Client: A helical glutamate on my target, a thioredoxin family protein from Cyanobacteriota, meets both CDR1 and CDR2 of my nanobody. What surrounds it?

The target: MRIILYSKPGCHLCEGLQEKLEQIQNLKFELEIRDITTRDDWFQAYQYEVPVLFLADRRSKGIEDAGNERPLPRPSPRVTVQQLESTLKKYL

The starting nanobody: QLQLVESGGGLVQAGGSMRLSCAASGTFVGFWLGWHRQAPGKQRELVAKIFGSKKEYDDSVKGRFTISRDNTKNTVYLQMNSLKVEDTAVYYCAAESINDPDTVYWGQGTQVTVSS

Structure prediction before any mutation:
């Protein structure tokens, strides 16, 4: 399973969420960081939304990865690593 | 409270095209924006929805309908092409919170009638 984080430079909420995701130890997932400033379509879609989490199936990554991506609830800025892990476990 | 107002419905011949618009009274950040429809005697069903760059369509409208949004106008659109009599329904705009699936705002609906 793969988790996508849409992010941008200077977004403190994005940086905090990324750090918490990287501290999760009891779930296996691949973390992909997408900097929305590197693509105009991401910027237009997400500039007011970041940070945004998507769940994607790793098996469909190798071709056009479109049909099985879904957004995850936006975590509270105050979420703990344990709370974030518990929430994600419901989807993985 | 987020208020949604649909426009663009009406009468159209089969094979024709129509564009629906839905204007929001405020920001729709953090919402799936979408269109549902309800034909007489049937349950309301999802037609299309959009969040960020992610678009989802009911199989019955794929290739014929296109959902899009204009963030500067807080507006979502449904372009309907190759219309069929079976597309006749009341079309509702909806905004569904990504954080709370029980938080859904609905428009009042706009009638689309496809005549043969």
């Amino acid at each position: 399973m793969r988790i996508i984080l849409y992010s941008k430079p200077g977004c403190h909420l994005c940086e905090g969420l990324q750090e918490k995701l990287e501290q999760i130890q009891n779930l296996k997932f691949e973390l992909e960081i997408r900097d929305i400033t590197t693509r105009d379509d991401w910027f237009q879609a997400y500039q007011y939304e970041v940070p945004v989490l998507f769940l994607a199936d790793r098996r469909s990554k190798g071709i056009e990865d479109a049909g099985n991506e879904r957004p995850l609830p936006r975590p509270s800025p105050r979420v703990t690593v344990q709370q974030l892990e518990s929430t994600l476990k419901k989807y993985l | 409270q987020l208020q949604l107002v649909e426009s663009g419905g009406g009468l159209v011949q089969a094979g024709g095209s129509m564009r629906l618009s839905c204007a929001a009274s405020g920001t729709f950040v953090g919402f799936w924006l979408g269109w549902h429809r309800q034909a007489p005697g049937k349950q309301r069903e999802l037609v299309a929805k959009i969040f960020g760059s992610k678009k989802e369509y009911d199989d019955s409208v794929k290739g014929r309908f296109t959902i899009s949004r204009d963030n500067t106008k807080n507006t979502v659109y449904l372009q309907m092409n190759s219309l069929k009599v079976e597309d006749t329904a009341v079309y509702y705009c909806a905004a569904e919170s990504i954080n709370d699936p029980d938080t859904v705002y609905w428009g009042q609906g706009t009638q689309v009638t496809v005549s043969s």

Consultant: The structures are computed, and every outcome comes from comparing predicted interfaces, not from measurement. Numbering runs sequentially along each chain, without an antibody scheme.

That glutamate is E49, met by the binder's V29, G30 and F51. F51 also lies against target V52, F54 and P71, and binder W32 shares that proline. Binder S53 hydrogen-bonds to target Y46, binder K54 to the backbone of target A66 and E69, and binder N99 to that of target R74.

Client: What happens with K54V, in CDR2?

Consultant: It ranks far better and becomes the best design so far. The lysine's backbone hydrogen bonds go, and valine rests against target F54. Binder I98 gains contact with target P71, while binder V29 eases off target Y48 and E49. A compact nonpolar group probably suits the aromatic ring better than a long charged one.

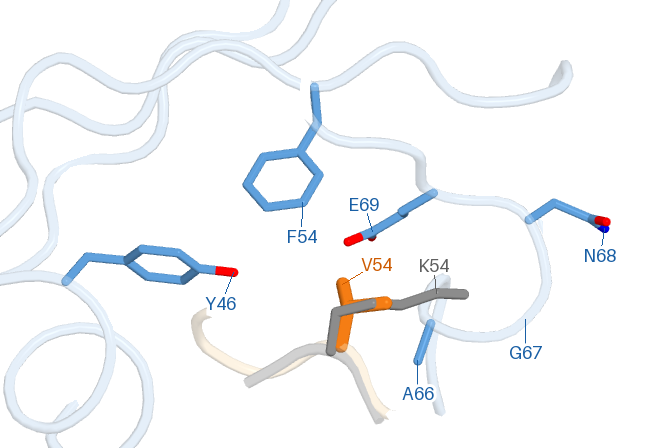
K54V near target F54, A66 and E69, with the old side chain gray, the new one orange and target residues blue. The close-ups each come from a single predicted structure, whose polar contacts are dashed; some don't hold up in repeat predictions, and the text doesn't count them.

Client: Building on that, what about F51Y in CDR2 with I98N in CDR3?

Consultant: Computed binding goes down, so neither is kept. Tyrosine holds target F54 and P71 but loses E49 and V52. Asparagine stays on target P71 and adds a hydrogen bond to the L72 backbone, and binder R69 forms a salt bridge with target E49. Both changes put polar groups on largely nonpolar surface, but their costs cannot be separated.

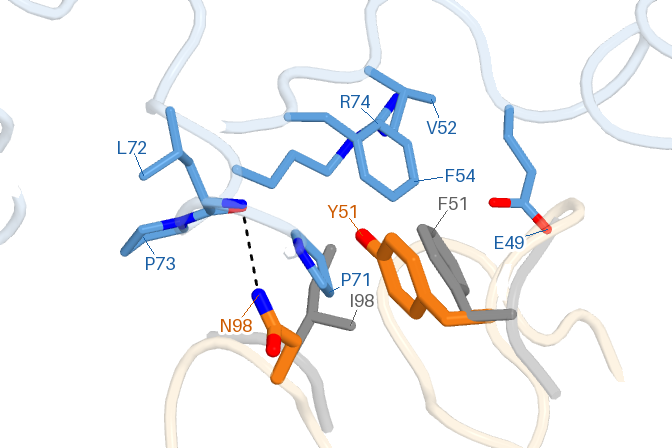
F51Y and I98N with target E49, V52, F54, P71 and L72.

Client: And I98F alone?

Consultant: That candidate comes out far behind in the prediction. Both side chains touch target P71, so the contacts do not explain the drop. The rigid ring may fit poorly where isoleucine sits.

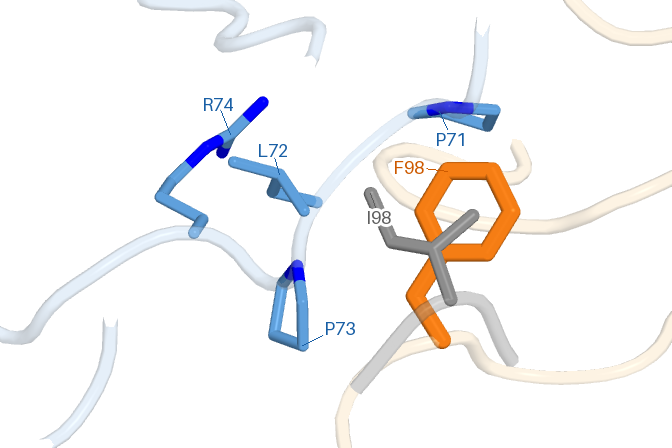
I98F beside target P71 through R74.

Client: How does V54H fare?

Consultant: It ranks worse, and valine stays. Histidine keeps target F54, reaches E69 and P71, and hydrogen-bonds to the A66 and E69 backbone, while binder I98 loses target P71. Lysine makes those same bonds, which suggests they do not repay having a larger polar group here.

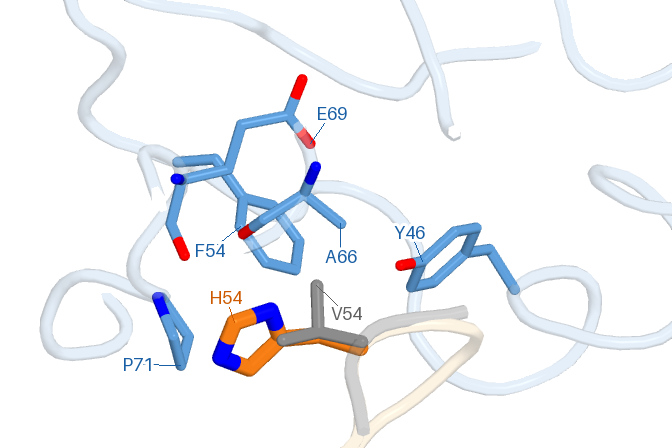
V54H among target F54, A66, E69 and P71.

Client: What if G30R in CDR1 comes with F51Y?

Consultant: The pair is expected to be a weaker binder. Arginine keeps the backbone bond to target E49 and adds a bond to the L72 backbone, but brings its positive charge near target R74. Tyrosine now hydrogen-bonds to target E49 and touches Y46, which loses its bond to the binder's S53 side chain. Either charge repulsion or the added hydroxyl could be responsible.

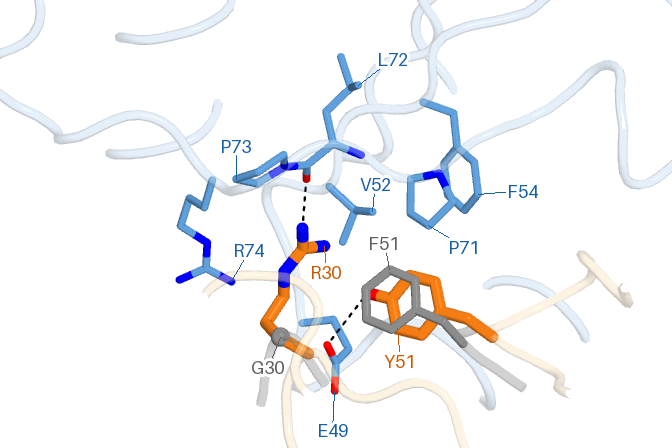
G30R and F51Y with target E49, L72 and R74.

Client: What does S53L do in CDR2?

Consultant: Computed binding goes up sharply, and the change joins K54V in the best design so far. Serine's side-chain bond to target Y46 disappears, but the backbone bond remains, and leucine spreads across target D41, A45 and Y46. Binder V54 also reaches target E69. Covering this helix surface seems worth more than the hydroxyl's bond.

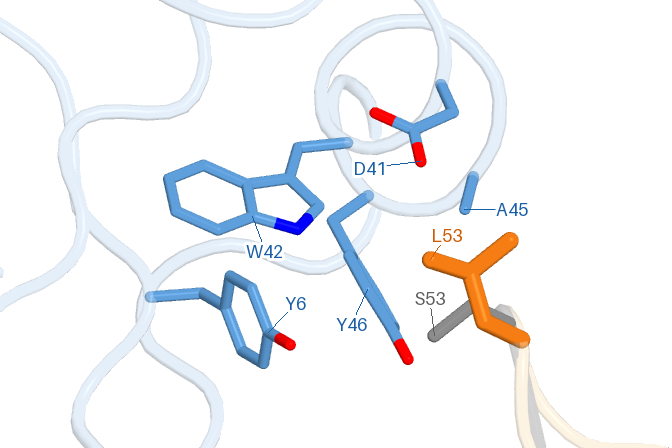
S53L beside target D41, A45 and Y46.

Client: And V54A on that design?

Consultant: It ranks about the same, so valine is retained. Valine sits against target F54 and E69, whereas alanine only grazes them and Y46. Being small and nonpolar may matter more here than close contact.

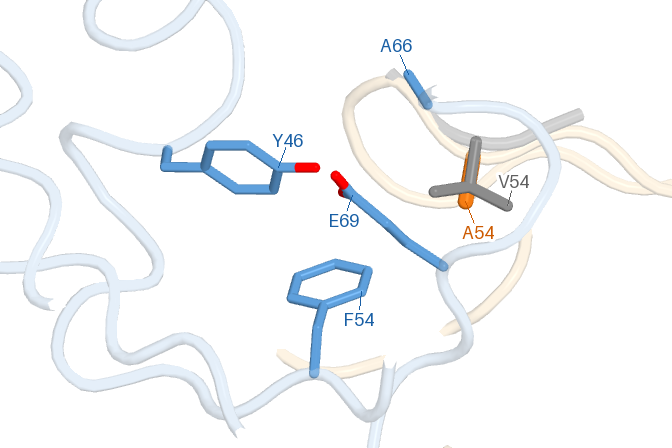
V54A near target Y46, F54 and E69.

Client: How about F28L with V29F, both in CDR1?

Consultant: They come out behind in the prediction. Position 28 loses its faint touch on target E49. The new ring at 29 presses against target Y48 and E49, which valine only brushes, but binder N99 no longer lies against target R74. Neither change can be singled out.

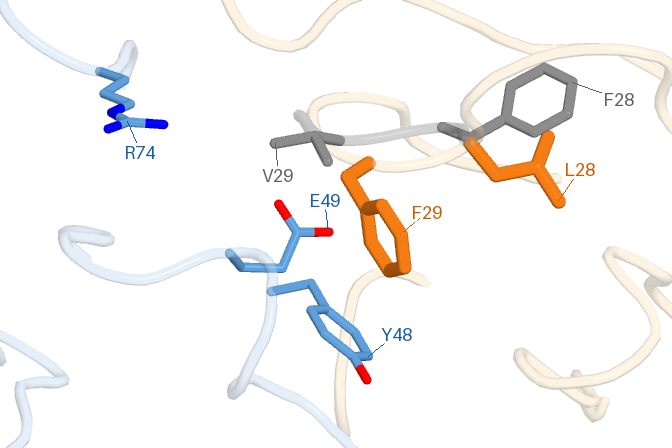
F28L and V29F with target Y48, E49 and R74.

Client: What about L53V?

Consultant: This candidate ranks worse. Valine keeps the contact and backbone bond with target Y46 but loses D41 and A45. Serine misses those too, so leucine's reach is the likely advantage.

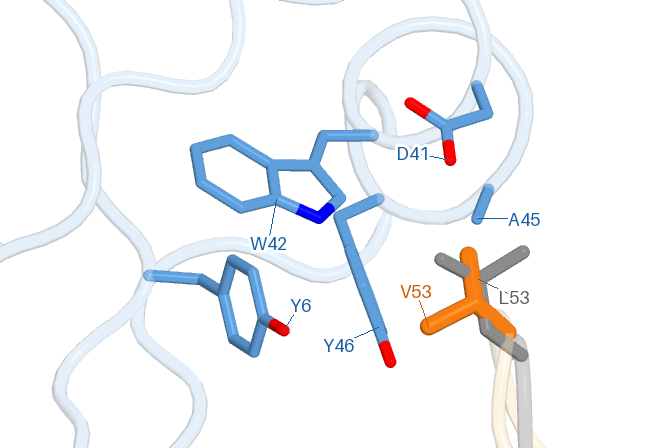
L53V beside target D41, A45 and Y46.

Client: And V54N?

Consultant: Computed binding goes down. Asparagine still meets target F54 but loses E69. Since alanine loosens that contact without penalty, polarity is the likelier cause, in line with lysine and histidine.

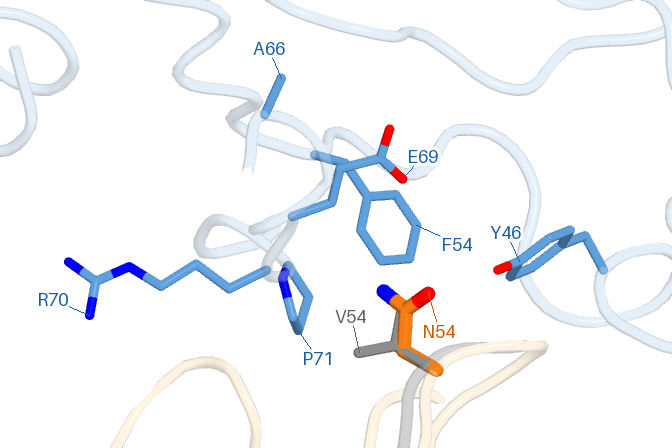
V54N near target F54 and E69.

Client: What comes of G52Q with E56D, in CDR2?

Consultant: That is expected to be a far weaker binder. Glutamine lies against target A45 and Y46, which glycine hardly reaches, and hydrogen-bonds to E49. However, binder L53 loses target D41 and its backbone bond to Y46, and binder N71 loses a bond to the target's Q44 backbone. Position 56 makes no lasting contact either way. Crowding at 52 is plausible, though E56D cannot be cleared.

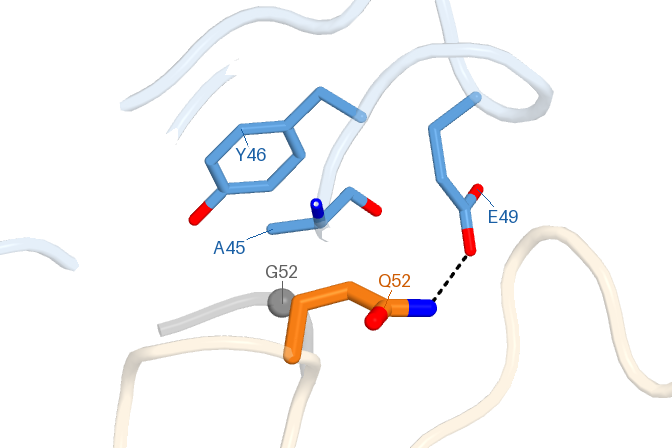
G52Q with target A45, Y46 and E49.

Client: How does W32I do in CDR1?

Consultant: It comes out about level in the prediction and is not carried forward. Isoleucine takes over tryptophan's contact with target P71. Binder I98 shifts from that proline to target P73 and R74, gaining a backbone bond, while binder N99 loses target P73 and binder N71 loses target Q44. These gains and losses may cancel.

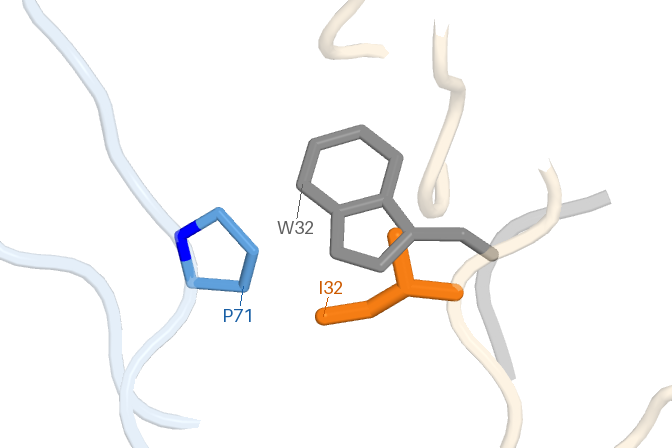
W32I beside target P71.

Client: And its neighbour, L33T?

Consultant: Computed binding is essentially unchanged, so leucine stays. Neither side chain has a persistent target contact. Elsewhere, binder R69 gains a salt bridge to target E49, and binder N71 loses its bond to target Q44.

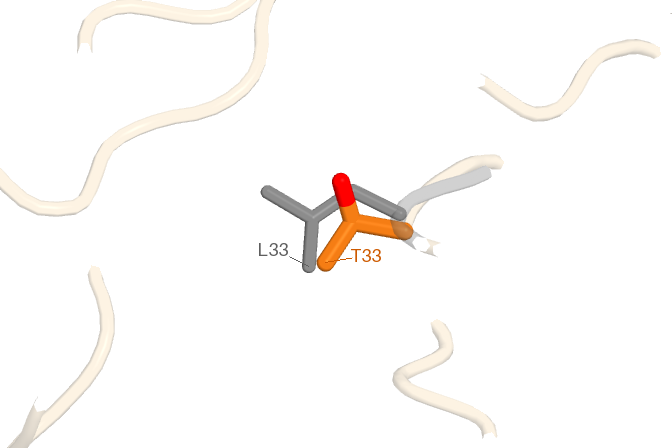
L33T, with no target residue close enough to draw.

Client: What about F28L with L33M?

Consultant: The pair ranks about the same and is left out. Position 28 still skims target E49, and 33 stays off the interface. Binder N71 again loses target Q44, so that bond looks dispensable.

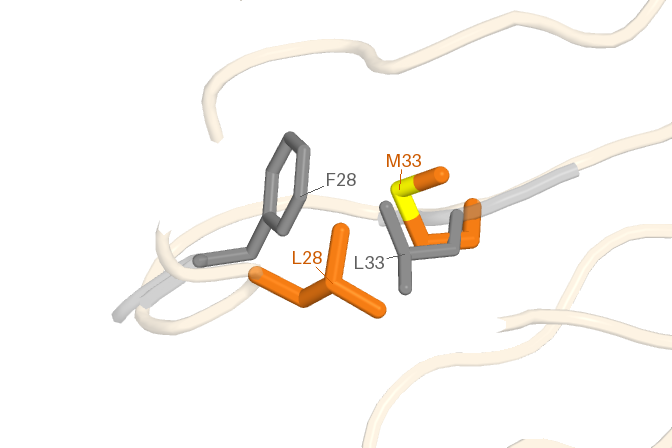
F28L and L33M, with no target residue within drawing range.

Client: And F28T in CDR1 with K55T in CDR2?

Consultant: This candidate comes out ahead in the prediction and becomes the best design so far. Threonine at 28 grazes target E49 just as phenylalanine does, and position 55 has no stable contact before or after. The contacts do not explain the gain, and the credit belongs to the pair.

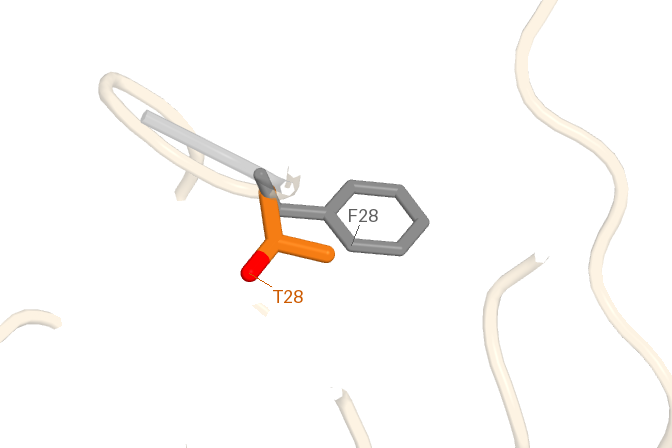
F28T, with no target residue near enough to show.

Client: From there, what does W32F do?

Consultant: It ranks worse, so tryptophan stays. Either ring meets target P71, and binder N71 gains a bond to the target's A45 backbone, which leaves the drop unexplained. Smaller size alone is an unlikely reason, since isoleucine is tolerated in the earlier background.

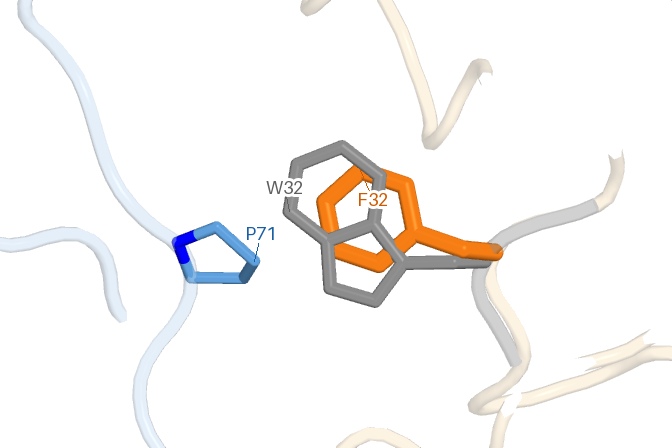
W32F beside target P71.

Client: Which design ranks best overall?

Consultant: The one carrying F28T, S53L, K54V and K55T. It ranks far better than the start, and its interface is predicted with confidence.

Its sequence: QLQLVESGGGLVQAGGSMRLSCAASGTTVGFWLGWHRQAPGKQRELVAKIFGLVTEYDDSVKGRFTISRDNTKNTVYLQMNSLKVEDTAVYYCAAESINDPDTVYWGQGTQVTVSS

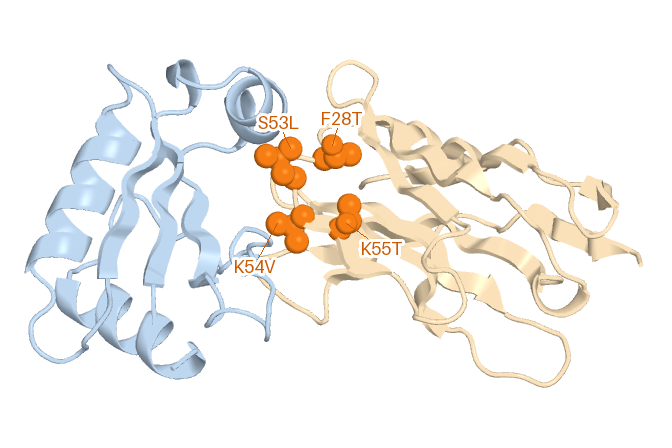
The final complex, target pale blue and binder pale orange, with side chains that differ from the start as orange spheres.

Client: So what does this target want from a binder?

Consultant: The predictions favor a nonpolar CDR2. That means leucine at 53, long enough to cover target D41, A45 and Y46, and valine or alanine at 54 beside target F54. They favor keeping binder F51 against target E49, V52, F54 and P71, with isoleucine at 98 and tryptophan, or perhaps isoleucine, at 32 sharing the proline. Binder V29 and G30 hold the area around target E49, and binder N99 bonds to the backbone of target R74. Threonines at binder 28 and 55 are favored together.

On the binder, the predictions disfavor polar or charged residues at 54, shorter ones at 53, and phenylalanine at 32 or 98. F51Y, I98N, G30R, V29F, G52Q and E56D are suspect, though seen only in pairs. An added hydrogen bond is a poor guide here, since several candidates gain one and still rank worse.